# Mutating a nanobody against a gamma-butyrobetaine hydroxylase-like domain

A valine on one of the target's strands marked this site, offering its backbone for hydrogen bonds with the nanobody's CDR3 loop. The target was a gamma-butyrobetaine hydroxylase-like N-terminal domain-containing protein from Planctomycetota.

Target: MPTADPTDIFEASPSELGITWKDGHRSVYSLHHLRISCPCATCNDLRGKYGPLVINRDTIRLKGVEPTGRYALQLLWNDGHQTGIYAWEFLREICSCPECAKKGAAKS

Starting nanobody: QVKLEESGGGLVQAGGSLRLSCAASGSVSIIKTMGWFRQAPGKEREFVADIEISTGTTYYADSVKGRFTIYRDNYKNTVYLQMNSLKPEDTAVYYCNAVNRRTLLAYWGQGTQVTVSS

Predicted complex (target, then binder):
Amino acid sequence: MPTADPTDIFEASPSELGITWKDGHRSVYSLHHLRISCPCATCNDLRGKYGPLVINRDTIRLKGVEPTGRYALQLLWNDGHQTGIYAWEFLREICSCPECAKKGAAKS
Amino acid sequence: QVKLEESGGGLVQAGGSLRLSCAASGSVSIIKTMGWFRQAPGKEREFVADIEISTGTTYYADSVKGRFTIYRDNYKNTVYLQMNSLKPEDTAVYYCNAVNRRTLLAYWGQGTQVTVSS
């Protein structure tokens, strides 16, 4: 049972967000991956109606991040979207590094 | 460690103009961007505009392009939002925002009310 306990958050590159975890794991997420994975009710509804979200990979940027209590991170997007509350457990589940990709089911 | 102080809000008639100011103090060297979000009653906070401190590059929400201009003072840690051709839908509390260059953590001012009467 992996704990999703972050120790640092950082901009890994202009198009990537990084998180280090207490167990020593390091996740790097493309901003596109994070945006299409947004867990908010609106994004879930759109995926249900129209399939995968269509987000421009070249233009999507973060305008900031805000911890929400101890359990989640709110992402502020340049397209105006900010309703996504990404639980730390969710962020760990969608990590696409080679180790996490081997588990297949956590991949998105 | 970054403190943001807004000023310049107020009441204005539709078609009018206001200029908001935001002064940063404290650990200002960590700031990547400074800018503005706004929140109308019963609505979610939304991005308005920001400027990258190191490059001067600006970004605007579509709803304000051509009407609002963000700029910085070279000698102060201050950004300004010139708001022209104001509409009733621009009515909101405007929050100054700064973003940490390493972590992307957001810092917020206290907010200043802008009210546009029809």

All structures and binding outcomes here were predicted by computer, not measured. Numbering is sequential along each chain.

Initially, binder Leu104 and Ala106 paired with that valine, Val65. Binder Lys32, Arg45, Asp50 and Arg102 formed salt bridges with target Glu11, Glu66, Lys63 and Asp8, respectively. Each variant was built from the baseline, the best design so far.

## T33V/T103S

With T33V/T103S swapped in, the nanobody ended up a much weaker predicted binder. Binder Thr33 had made no lasting contact, and Thr103 had only grazed target Ile9, Phe10 and Val65. The variant could not be placed reliably, a loss those sparse contacts did not explain.

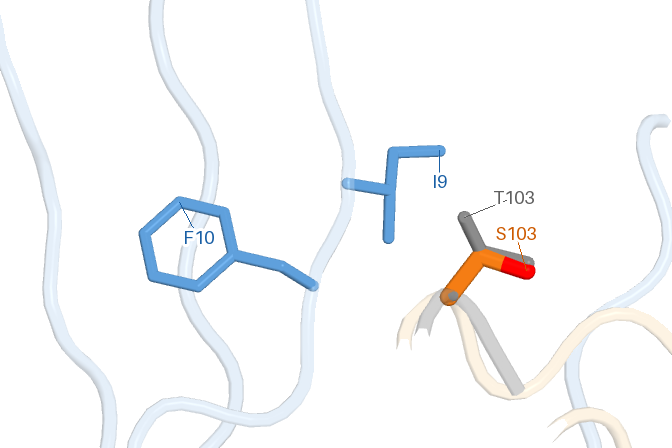
T103S beside target Ile9 and Phe10, with the old side chain gray, the new one orange and target residues blue. Dashes in these pictures mark polar contacts in a single prediction; only those that persist from model to model count as bonds in the text.

## L104E/A106Y

The L104E/A106Y variant was predicted to engage the target far less strongly than the baseline. Binder Leu104 had rested against target Glu11, Leu62 and Val65, and no dependable complex remained. An acid near Glu11 or a bulky ring beside the paired backbones could have been responsible.

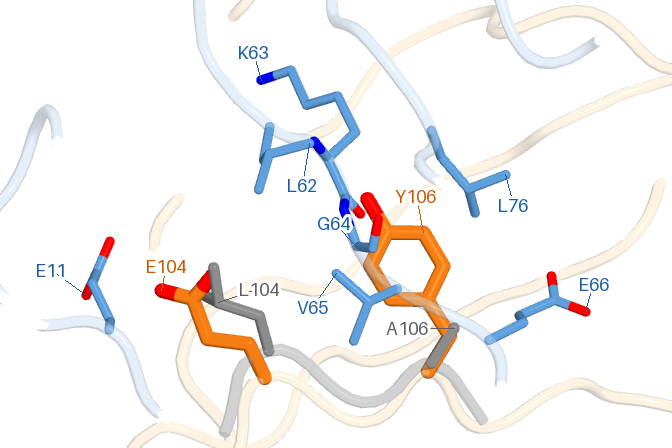
L104E/A106Y overlaid on the earlier pose, near target Glu11, Leu62, Val65 and Leu76.

## A106V

Where A106V was made, predicted affinity climbed. Binder Val106 kept the backbone hydrogen bond to target Val65 and added packing against Gly64, which binder Val99 stopped contacting. A somewhat larger nonpolar side chain apparently filled this space better. The variant became the baseline.

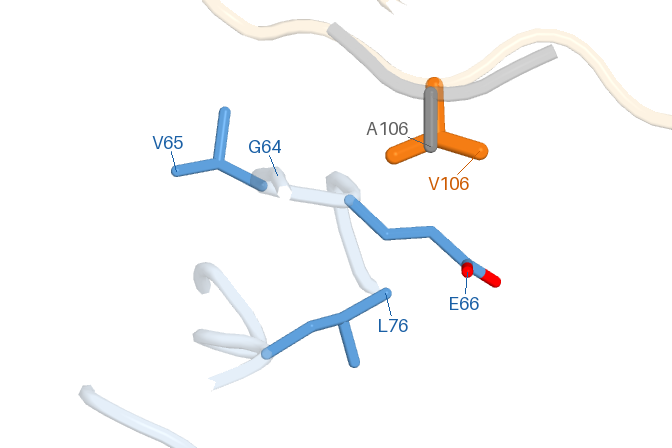
A106V with target Gly64, Val65, Glu66 and Leu76.

## T103I

Swapping in T103I left a far weaker binder in the prediction. Binder Thr103 had leaned on target Ile9, whereas the isoleucine variant found no convincing placement. Both side chains are beta-branched, so the lost hydroxyl or the extra bulk probably mattered.

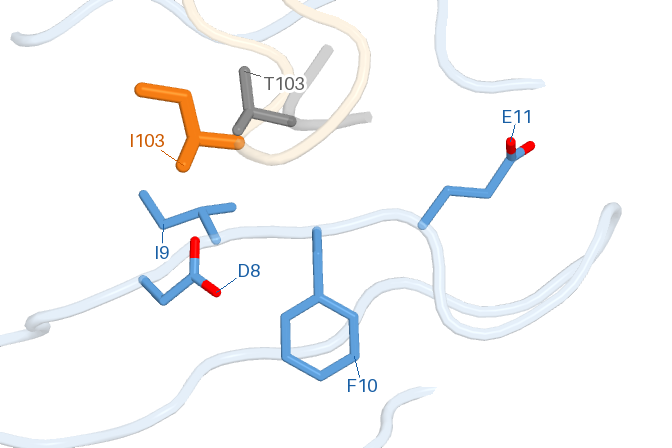
T103I beside target Asp8, Ile9, Phe10 and Glu11.

## T57N/L105I/V106M

The T57N/L105I/V106M variant engaged the target more strongly than the baseline did, as modelled. Binder Met106 kept valine's contacts with target Gly64 and Val65 and also reached Leu76. Binder Ile105 stayed against target Pro67, although positions 104 and 105 both lost their packing with Val65. Binder position 57 made no lasting contact either way.

Methionine's long, flexible, nonpolar chain offered a plausible explanation, but no mutation was isolated. All three were carried forward.

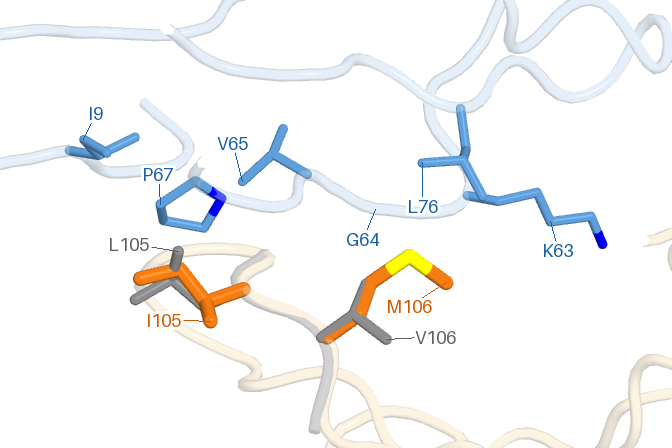
L105I/V106M with target Gly64, Val65, Pro67 and Leu76.

## R102L

With R102L, computed affinity fell steeply. Binder Arg102 had formed a salt bridge with target Asp8 and a backbone hydrogen bond with Glu11. Leucine gave no trustworthy complex, suggesting that the charge pair helped hold this part of CDR3 in place.

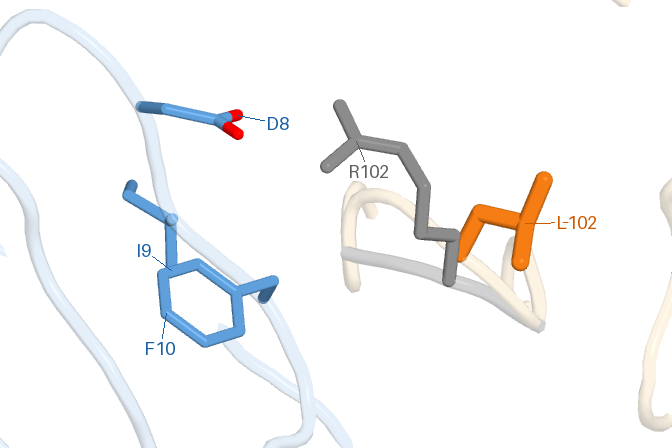
R102L overlaid on the earlier pose, beside target Asp8, Ile9 and Phe10.

## Y59R/R102I/T103H

Introducing Y59R/R102I/T103H produced a much weaker predicted binder, with no reliable placement. Binder Tyr59 had only brushed target Lys63, while Arg102 had paired with target Asp8 and Thr103 had touched Ile9. Both CDR3 positions had already proved sensitive alone, so Y59R could not be judged.

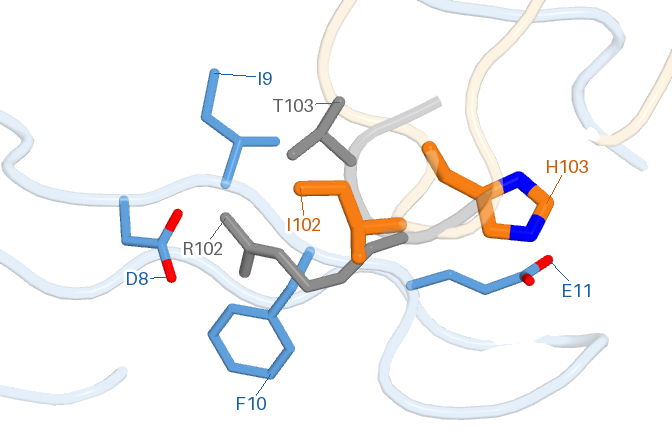
R102I/T103H overlaid on the earlier pose, along target Asp8 through Glu11.

## R102F/T103W/M106Y

The R102F/T103W/M106Y variant was expected to engage the target far less strongly than the baseline. Aromatic rings replaced the side chains that had met target Asp8, Ile9, Gly64 and Leu76, and the binding geometry became uncertain. Lost charge and crowding were both plausible causes.

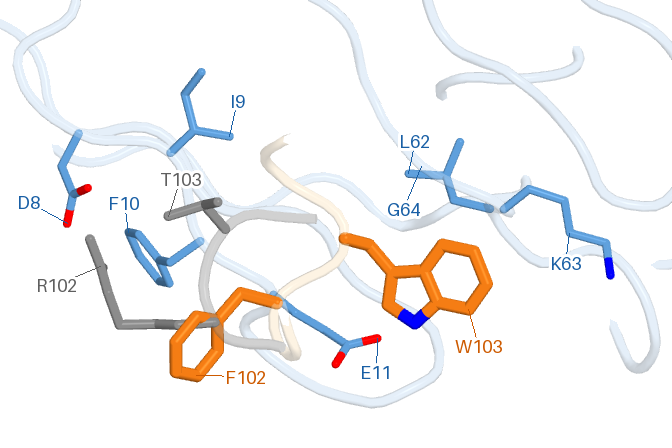
R102F/T103W overlaid on the earlier pose, near target Asp8, Ile9, Phe10 and Leu62.

## Y59A/R102Y/L104F

Where Y59A/R102Y/L104F was made, modelled affinity dropped sharply, and no credible arrangement emerged. Tyrosine could not reproduce the salt bridge to target Asp8, and phenylalanine may have fitted poorly where leucine had met Glu11 and Leu62. Any effect of trimming binder Tyr59 was hidden.

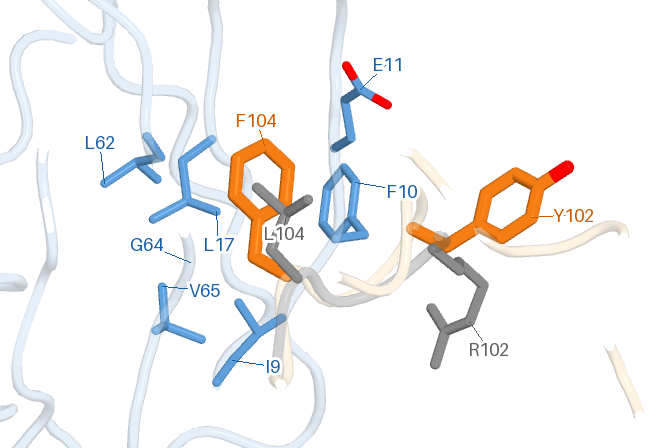
R102Y/L104F with target Glu11, Leu17, Leu62 and Val65.

## K32Y/M106I

With K32Y/M106I swapped in, the nanobody was predicted to be a far weaker binder and could not be positioned with confidence. Tyrosine removed the charge that had paired with target Glu11. Isoleucine, shorter and stiffer than methionine, might also have missed target Leu76.

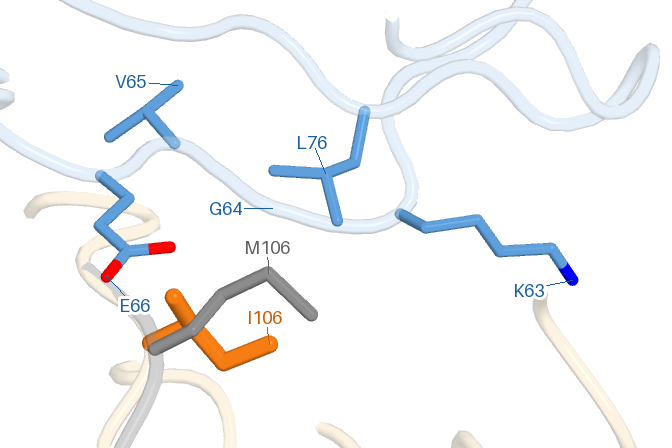
M106I with target Gly64, Val65 and Leu76.

## L104V/I105N

The L104V/I105N variant engaged the target much less strongly than the baseline in the prediction, leaving no dependable contacts to inspect. Binder Leu104 had lain against target Glu11 and Leu62, and binder Ile105 against Pro67. Shortening one side chain and making the other polar probably eroded that packing.

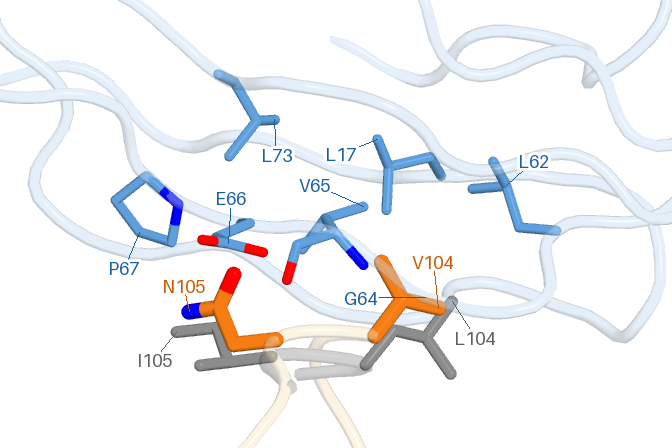
L104V/I105N overlaid on the earlier pose, near target Leu62, Val65 and Pro67.

## T103M

On making T103M, computed affinity plunged. Binder Thr103 had sat against target Ile9, and methionine yielded no well-defined complex. A flexible nonpolar chain had now failed like a branched one, suggesting a need for threonine's compact shape or hydroxyl.

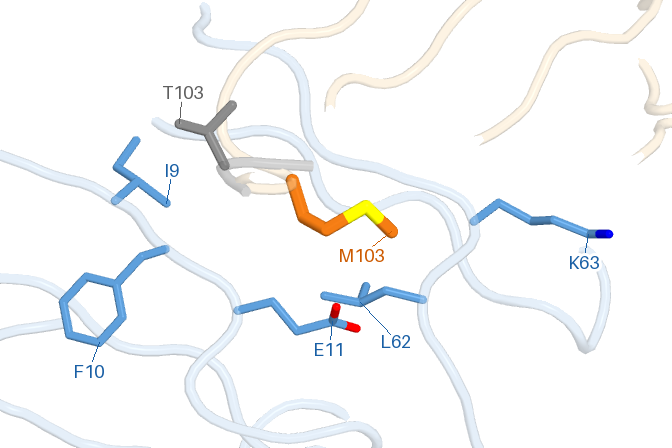
T103M overlaid on the earlier pose, near target Ile9, Phe10 and Leu62.

## K32R/Y59S

Swapping in K32R/Y59S gave a stronger predicted binder. Binder Arg32 kept lysine's salt bridge to target Glu11, and Ser59, like tyrosine, only skimmed target Lys63. Arginine's broad guanidinium group may have suited the carboxylate better, but these similar contacts did not explain the gain or assign it to either mutation. Both joined the baseline.

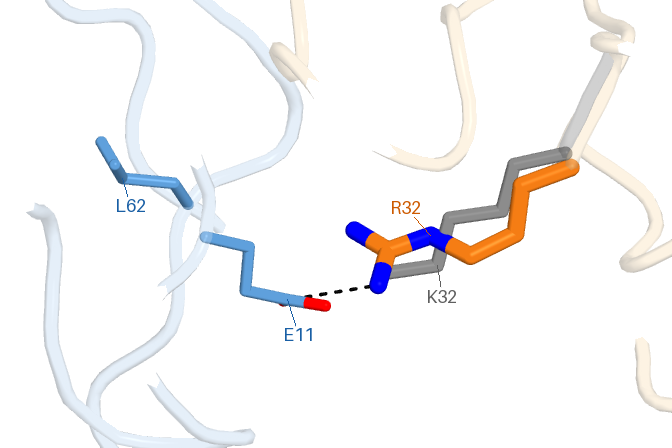
K32R with target Glu11 and Leu62.

## R102E/L104I

The R102E/L104I variant was modelled as engaging the target far less strongly than the baseline. Both positions kept their backbone hydrogen bonds, and binder Ile104 added target Leu17 to leucine's packing partners. Binder Glu102, however, lost the salt bridge to target Asp8. Charge reversal was the likelier cause, consistent with every earlier replacement of Arg102.

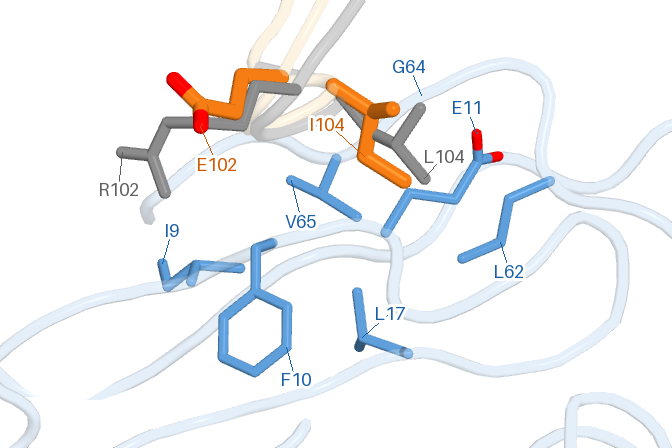
R102E/L104I with target Glu11, Leu17, Leu62 and Val65.

## R32K/T103G/M106V

Where R32K/T103G/M106V was made, expected affinity fell a long way, and the complex became uncertain. Binder Lys32 and Val106 had both served in earlier baselines, although valine had not reached target Leu76. Suspicion therefore fell on glycine, which may have loosened CDR3 even though Thr103 had only lightly touched the target.

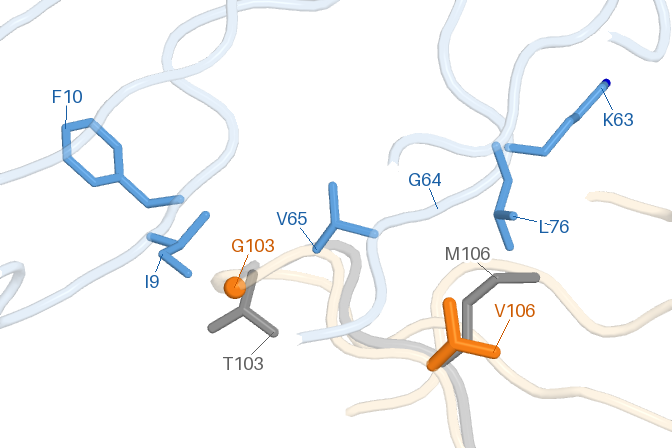
T103G/M106V with target Ile9, Phe10, Gly64 and Leu76.

## R32K/D50R/S59T

With R32K/D50R/S59T swapped in, the nanobody ended up a much weaker binder by prediction. Binder Lys32 still paired with target Glu11, while Thr59 lost a marginal contact. Binder Arg50 merely grazed target Leu62 and Lys63, where aspartate had formed a salt bridge with that lysine. Replacing attraction with like charges seemed the likeliest cause, though it was not tested alone.

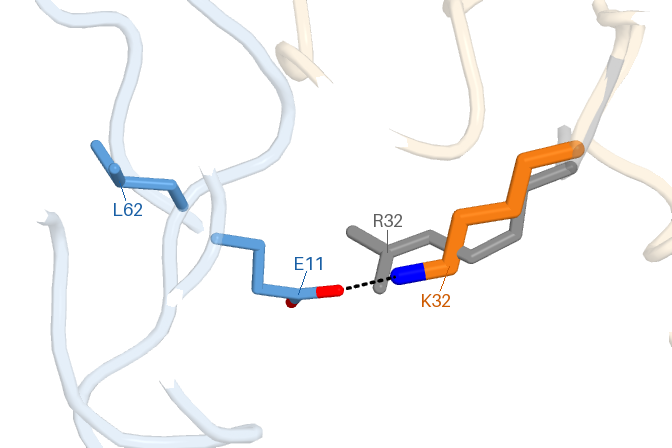
R32K with target Glu11 and Leu62.

## T57N/L105I/A106M with K32R/Y59S

The best design carried K32R/T57N/Y59S/L105I/A106M. It had a confidently modelled interface and was predicted to bind far more strongly than the starting nanobody.

Final sequence: QVKLEESGGGLVQAGGSLRLSCAASGSVSIIRTMGWFRQAPGKEREFVADIEISTGNTSYADSVKGRFTIYRDNYKNTVYLQMNSLKPEDTAVYYCNAVNRRTLIMYWGQGTQVTVSS

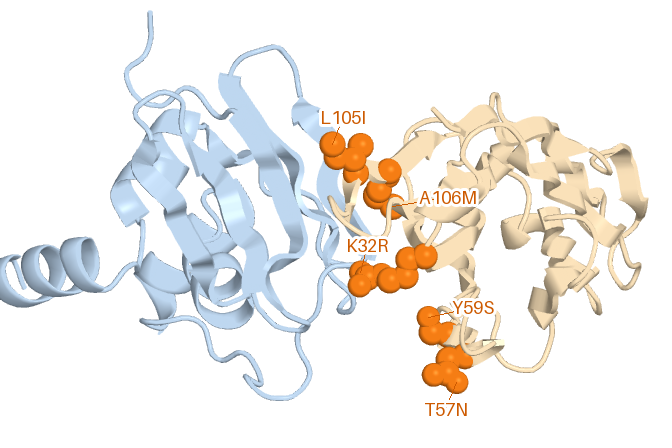
The final complex, with the target pale blue, the binder pale orange and side chains that differ from the start as orange spheres.

## What this target wanted from a binder

The predictions favored a CDR3 whose backbone paired with target Val65 and Glu11, supported by nonpolar side chains. Binder Leu104 lay against target Leu62, Ile105 against Pro67, and Met106 against Gly64 and Leu76. They also favored keeping binder Thr103, despite its modest contacts.

Around that loop, they favored complementary charges: binder Arg102 facing target Asp8, a positive residue at binder position 32 facing Glu11, and binder Asp50 facing Lys63. The nanobody's framework contacts went untested, with Arg45 and Trp108 meeting target Glu66, Phe37 meeting Leu76, and Phe47 meeting Lys63.

The predictions argued most directly against replacing binder Arg102 or Thr103. With less certainty, because the mutations came in combinations, they also disfavored replacing Leu104, putting a polar residue at 105 or an aromatic ring at 106, removing the charge at 32, and reversing it at 50.